The nanobody in this tutorial covers a surface made of one face of a helix, the exposed edge of a strand and the loops nearby. That surface belongs to a Pseudomonas alcaligenes protein containing a putative pyridoxamine 5'-phosphate oxidase domain. Every structure here is modeled, and every verdict on binding is a prediction drawn from the modeled interface rather than a measurement.

Target sequence: MDALSLDEELADFISQGALIRLASATATGVPDLCFGLACFVDPARQRLRVAFDERQAGAVLQLAVQGGRAALVFSDPVSHRTVQIKTRDARLGGVAGSELAEIARRVSLANRRLDLIGFGDPFASTLNGYEPERLVFLHCGIHALFDQTPGPNAGKALAGAP

Starting nanobody: QVQLQESGGGLVQAGGSLRLSCAASGRTFTLLVMGWFRQAPGKEREFVAAIFRIGDTTNYADSVKGRFTISRDNAKNTVYLQMNSLKPEDTAVYYCAASDEYYPGAEYQYWGQGTQVTVSS

Numbering runs sequentially along each chain, not by an antibody scheme. At the start, the binder's CDR2 lies against the helix around target Q62, CDR1 covers the target stretch from L92 to A96, and CDR3 forms backbone hydrogen bonds with target L92 and G94. Each variant is made from, and compared with, the best design so far, called the template.

## D56G

What happens when D56G removes a side chain from CDR2? The variant ranks worse, so the template stays. Binder D56 has no steady contact with the target, yet with glycine there the complex cannot be modeled reliably. The contacts do not explain this, though glycine may make the loop too flexible.

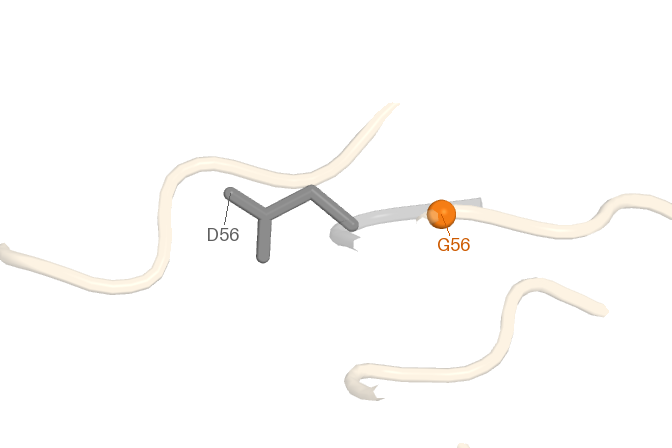
D56G, with the old residue in gray and the new in orange; target residues, blue in other close-ups, are too distant to be drawn. Only one of the repeated predictions is pictured each time, with dashes for its possible hydrogen bonds; some don't hold up in repeat predictions, and the text doesn't count them.

## Y103M

How does Y103M, a methionine in CDR3, fare? Predicted binding is far weaker, and the edit is dropped. Binder Y103 rests against target R91, whereas the methionine variant has no dependable placement. A flat aromatic ring is a good partner for arginine, and a flexible chain probably cannot supply the same surface.

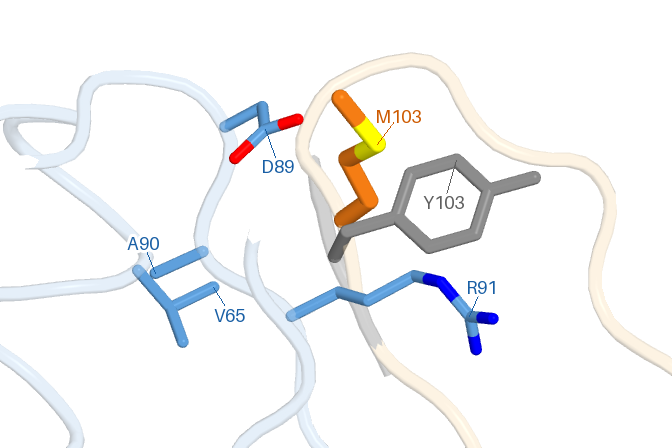
Y103M beside target V65, D89, A90 and R91.

## G55L and Y102S

What follows from combining G55L in CDR2 with Y102S in CDR3? The pair ranks far worse and is discarded. In the template, the backbone of binder G55 hydrogen-bonds to target E54, while binder Y102 covers target V65 and L92 and pairs with the L92 backbone. The variant's binding mode is uncertain. Serine would leave that hydrophobic patch uncovered, but either edit could be responsible.

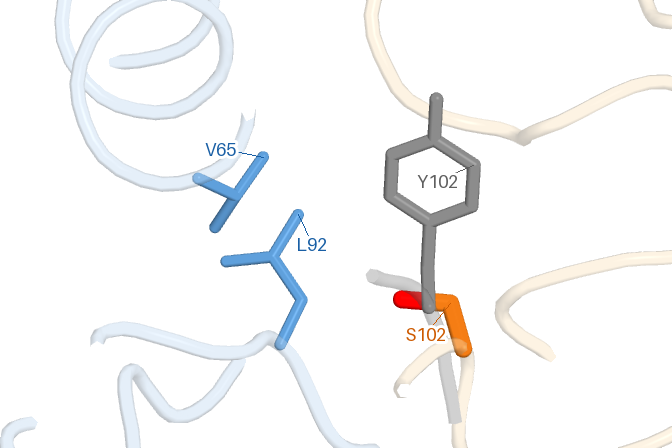
Y102S with target V65 and L92.

## T30V and E101S

Where do T30V in CDR1 and E101S in CDR3 take the design? Their predicted effect is strongly negative, and neither is kept. Binder T30 sits against target G94, and binder E101 only grazes target R91 and L92. After the edits, the nanobody cannot be placed with confidence. Such light contacts hardly explain so large a loss; one of these side chains may help shape its own loop.

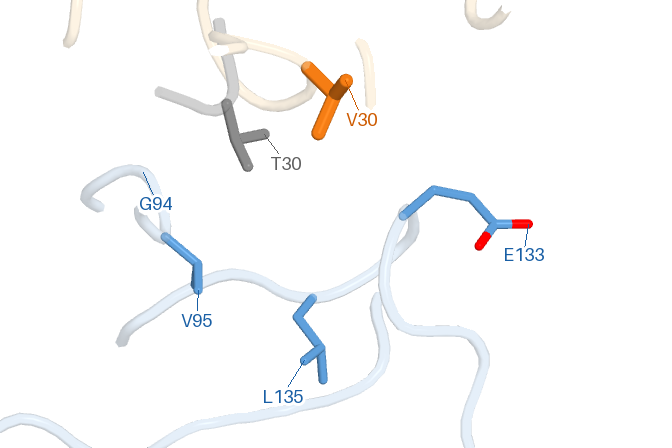
T30V laid onto the template's pose, near target G94, V95, E133 and L135.

## G55R

What does G55R, a long, charged side chain in CDR2, do? It ranks far better and becomes the template. Where glycine offered a backbone hydrogen bond to target E54, binder R55 lies along target G58 and A59 and hydrogen-bonds to Q62. Those small helix residues appear to leave room for arginine's stem, with a polar partner close by.

Other contacts shift too. Binder R53 gains a salt bridge with target E54 and trades its hydrogen bond to the target's E133 backbone for one to the L135 backbone, while binder F29 gains contact with E133. The benefit may come from this whole rearrangement.

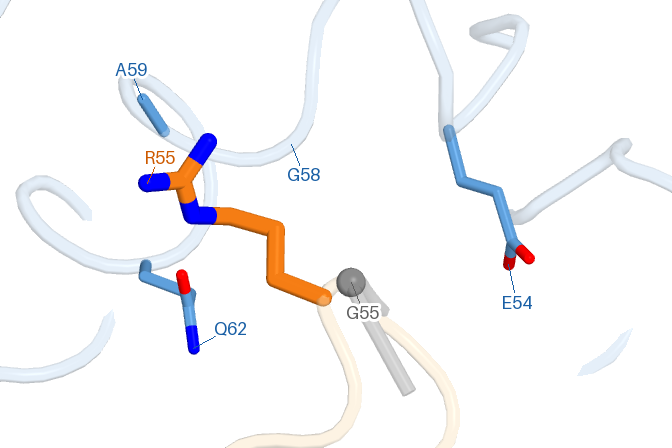
G55R with target E54, G58, A59 and Q62.

## F29L

Does F29L, which swaps a CDR1 ring for leucine, change anything? Predicted binding is about the same, and the template keeps F29. The ring touches target V95, P132 and E133; leucine retains only E133, while binder T30 picks up contact with target G94. An aromatic ring seems dispensable here.

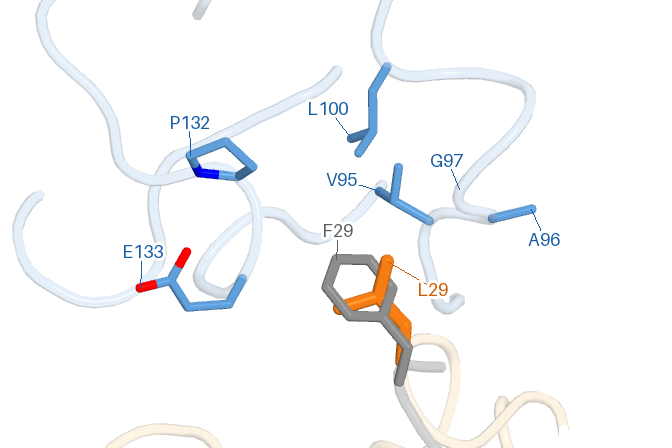
F29L among target V95, A96, P132 and E133.

## Y102N

What is the effect of Y102N alone in CDR3? The variant ranks far worse, so tyrosine stays. Binder Y102 lies over target V65 and L92, and with asparagine no trustworthy complex emerges. Asparagine could in principle make the same backbone hydrogen bond to L92, so the likelier loss is the large ring covering these hydrophobic residues. That reading also fits the earlier variant containing Y102S.

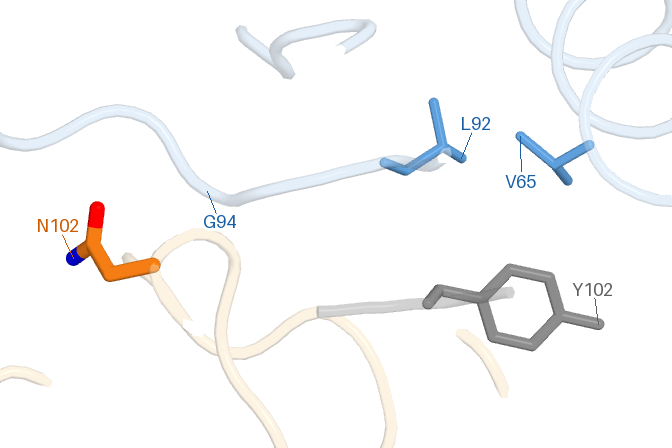
Y102N laid onto the template's pose, with target V65, L92 and G94.

## L32E and T57L

How does the interface respond to L32E in CDR1 plus T57L in CDR2? Predicted binding is much weaker, and the template is unchanged. Binder L32 nestles against target L92, G93, G94 and V136, and binder T57 hydrogen-bonds to target Q62. The variant finds no clear position on the target. Glutamate would bring a charge into a nonpolar spot and leucine lacks threonine's hydroxyl, so both edits are plausible causes.

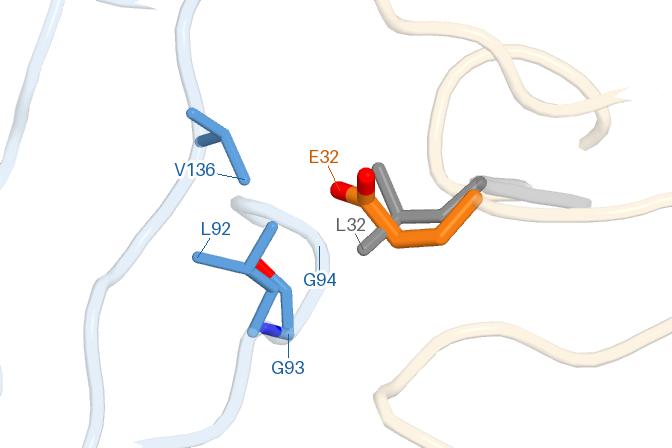
L32E laid onto the template's pose, against target L92, G93, G94 and V136.

## I54V

What comes of I54V, which shortens a CDR2 side chain by one carbon? The predicted effect is negative, and isoleucine is retained. Binder I54 touches target E54, G58, Q62 and V136. Valine keeps the helix contacts but no longer reaches V136, and binder L32 loses its contact with V136 as well. The extra carbon seems to complete a small hydrophobic cluster.

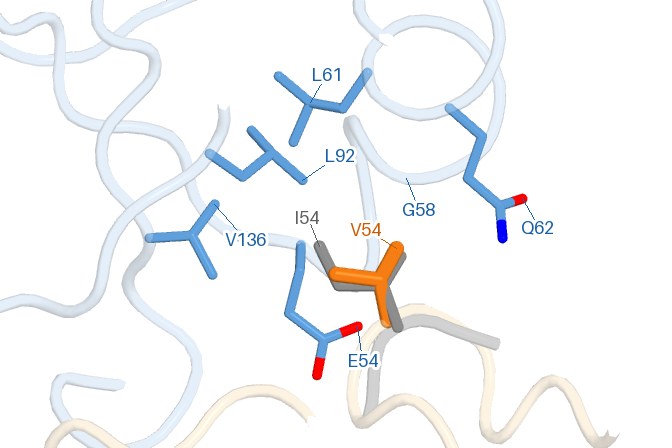
I54V with target E54, G58, L61, Q62, L92 and V136.

## R53Y and E101L

What if R53Y in CDR2 and E101L in CDR3 replace charged residues with neutral ones? This variant ranks far worse and is set aside. Binder R53 forms a salt bridge with target E54 and a hydrogen bond to the target's L135 backbone, whereas binder E101 merely brushes target L92 and G93. The new contacts cannot be modeled reliably. Losing the salt bridge is a natural suspect, but both variants that alter E101 fare badly, so its role remains open.

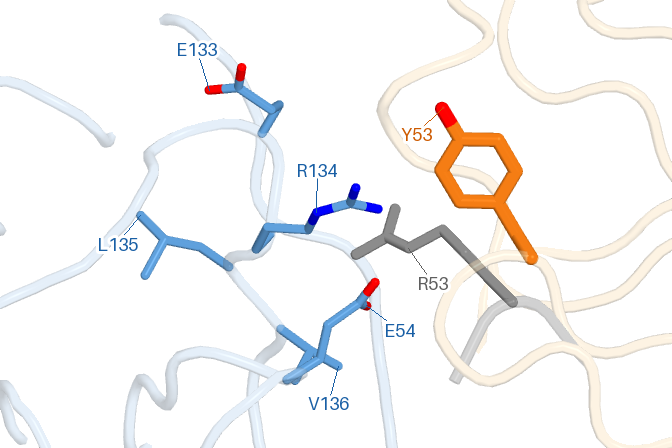
R53Y laid onto the template's pose, near target E54, E133, R134, L135 and V136.

## L32F and Y102F

How do the phenylalanines of L32F in CDR1 and Y102F in CDR3 compare with the originals? Together they make predicted binding far weaker, and neither carries forward. Binder L32 and Y102 both meet target L92 in the template, but the variant has no convincing fit. A ring at 32 may be too bulky against target G93 and G94, or the tyrosine hydroxyl may matter in a way the contacts do not show.

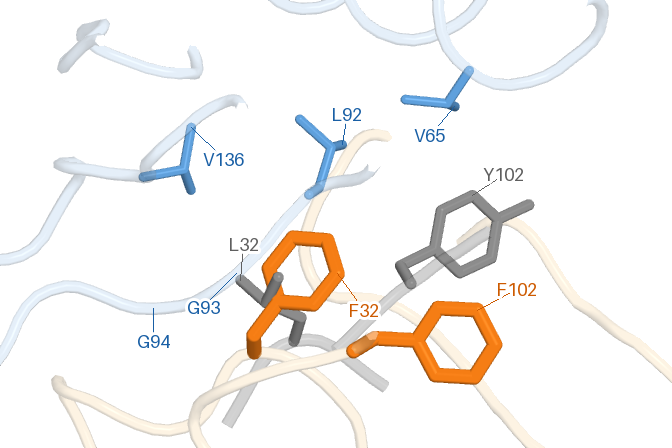
L32F and Y102F with target V65, L92, G93, G94 and V136.

## F29R and T57S

What results from F29R in CDR1 alongside T57S in CDR2? The variant ranks better, and both edits enter the template. Binder R29 leans on target A96 instead of the ring's partners V95, P132 and E133, and binder T30 gains contact with target G94. Binder S57 preserves threonine's hydrogen bond to target Q62. Arginine may suit the neighborhood of the acidic E133, although the gain cannot be assigned to either edit alone.

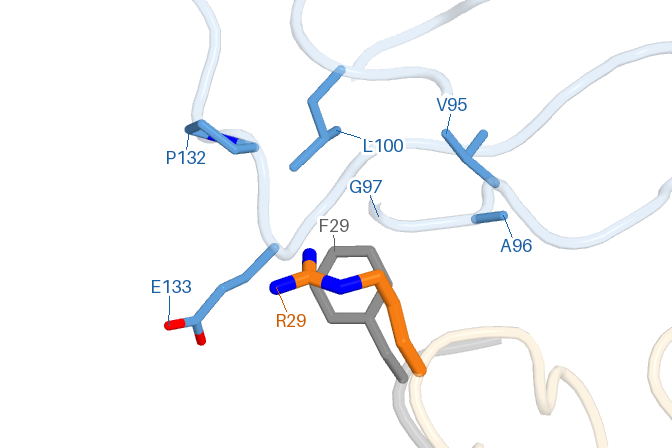
F29R among target V95, A96, G97, P132 and E133.

## F52Q

How does F52Q, a polar amide in place of a CDR2 ring, turn out? Predicted binding is stronger, making this the new template. Binder F52 presses against target Q62 and L92. Glutamine gives up the L92 contact but hydrogen-bonds to Q62, and the backbone of binder I54 gains a hydrogen bond to Q62 too. This target amide seems better served by polar partners than by a nonpolar cover.

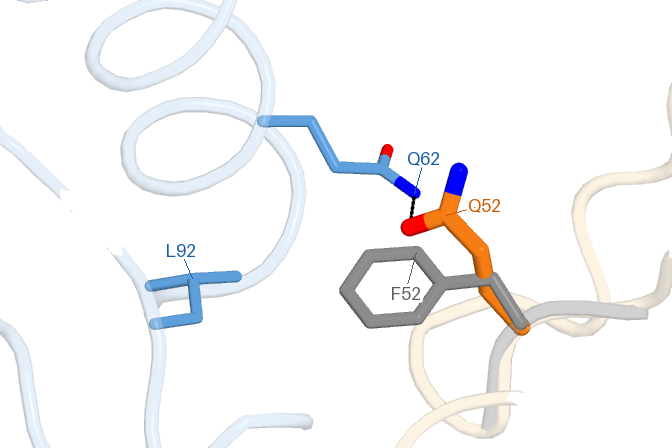
F52Q with target Q62 and L92.

## R29I

What does R29I do to CDR1's hold on the target? Its predicted effect is sharply negative, so arginine remains. In the current template, binder R29 lies against target A96 and G97 and forms a salt bridge with target E133; with isoleucine, the placement becomes unreliable. The lost charge may contribute, but uncharged phenylalanine and leucine both allow a defined interface in earlier designs. Isoleucine's branch next to the backbone may therefore also fit this loop poorly.

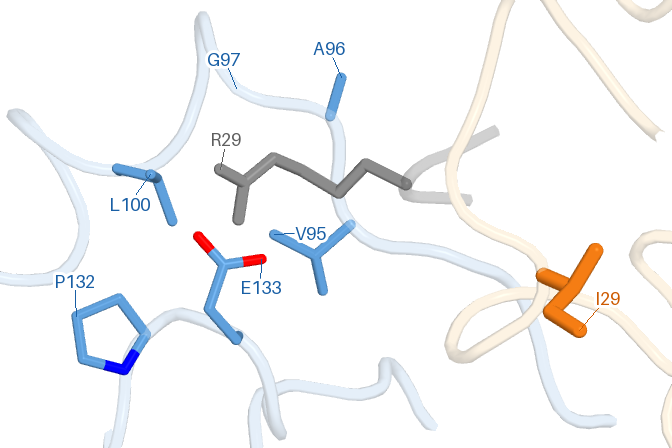
R29I laid onto the template's pose, near target V95, A96, G97 and E133.

## R29S and R55G

What happens with R29S in CDR1 and R55G in CDR2? The variant ranks worse, and the template keeps both arginines. Binder S29 only skims target V95, losing the contacts with A96 and G97 and the salt bridge with E133. Binder G55 makes no lasting contact where arginine reached target G58, A59 and Q62. The decline agrees with the earlier gain from G55R, though each edit's share is unknown.

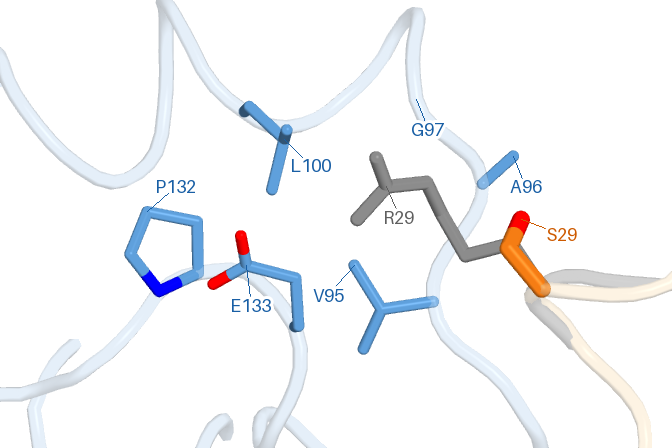
R29S with target V95, A96, G97 and E133.

## The resulting design

The best design overall carries F29R, F52Q, G55R and T57S. It ranks far better than the starting nanobody, and its interface is predicted with confidence.

Final sequence: QVQLQESGGGLVQAGGSLRLSCAASGRTRTLLVMGWFRQAPGKEREFVAAIQRIRDSTNYADSVKGRFTISRDNAKNTVYLQMNSLKPEDTAVYYCAASDEYYPGAEYQYWGQGTQVTVSS

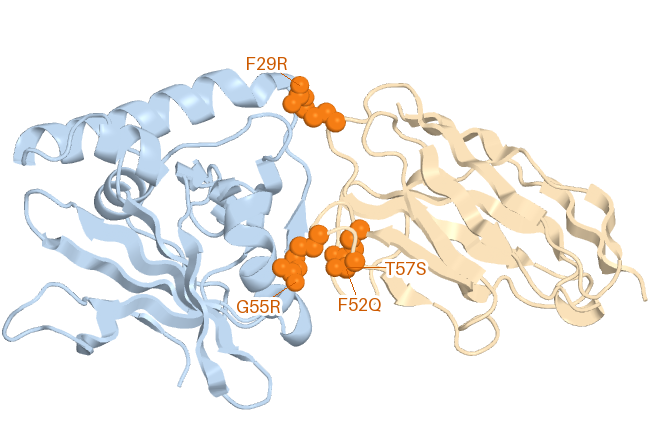
The whole final complex, with the target in pale blue, the binder in pale orange and the side chains changed by F29R, F52Q, G55R and T57S as orange spheres.

Along the target helix, the predictions favor hydrogen-bonding partners for target Q62: glutamine at binder position 52, arginine at 55 and a small hydroxyl side chain at 57. They also favor designs with arginines at binder positions 53 and 29, facing target E54 and E133 respectively.

Between the helix and the strands, the preference is for closely fitted hydrophobic side chains. Binder L32 and I54 meet at target V136, and binder Y102 covers target V65 and L92. Beside them, binder Y103 sets its ring against target R91, and the backbones of binder D100 and Y102 pair with target G94 and L92.

Among the binder's single edits, the predictions argue against a small polar residue at 102, methionine at 103, a shorter side chain at 54, isoleucine at 29 and glycine at 56. Charge or extra bulk at 32, and replacements of T30, R53 or E101, also look risky, though that evidence comes only from paired edits.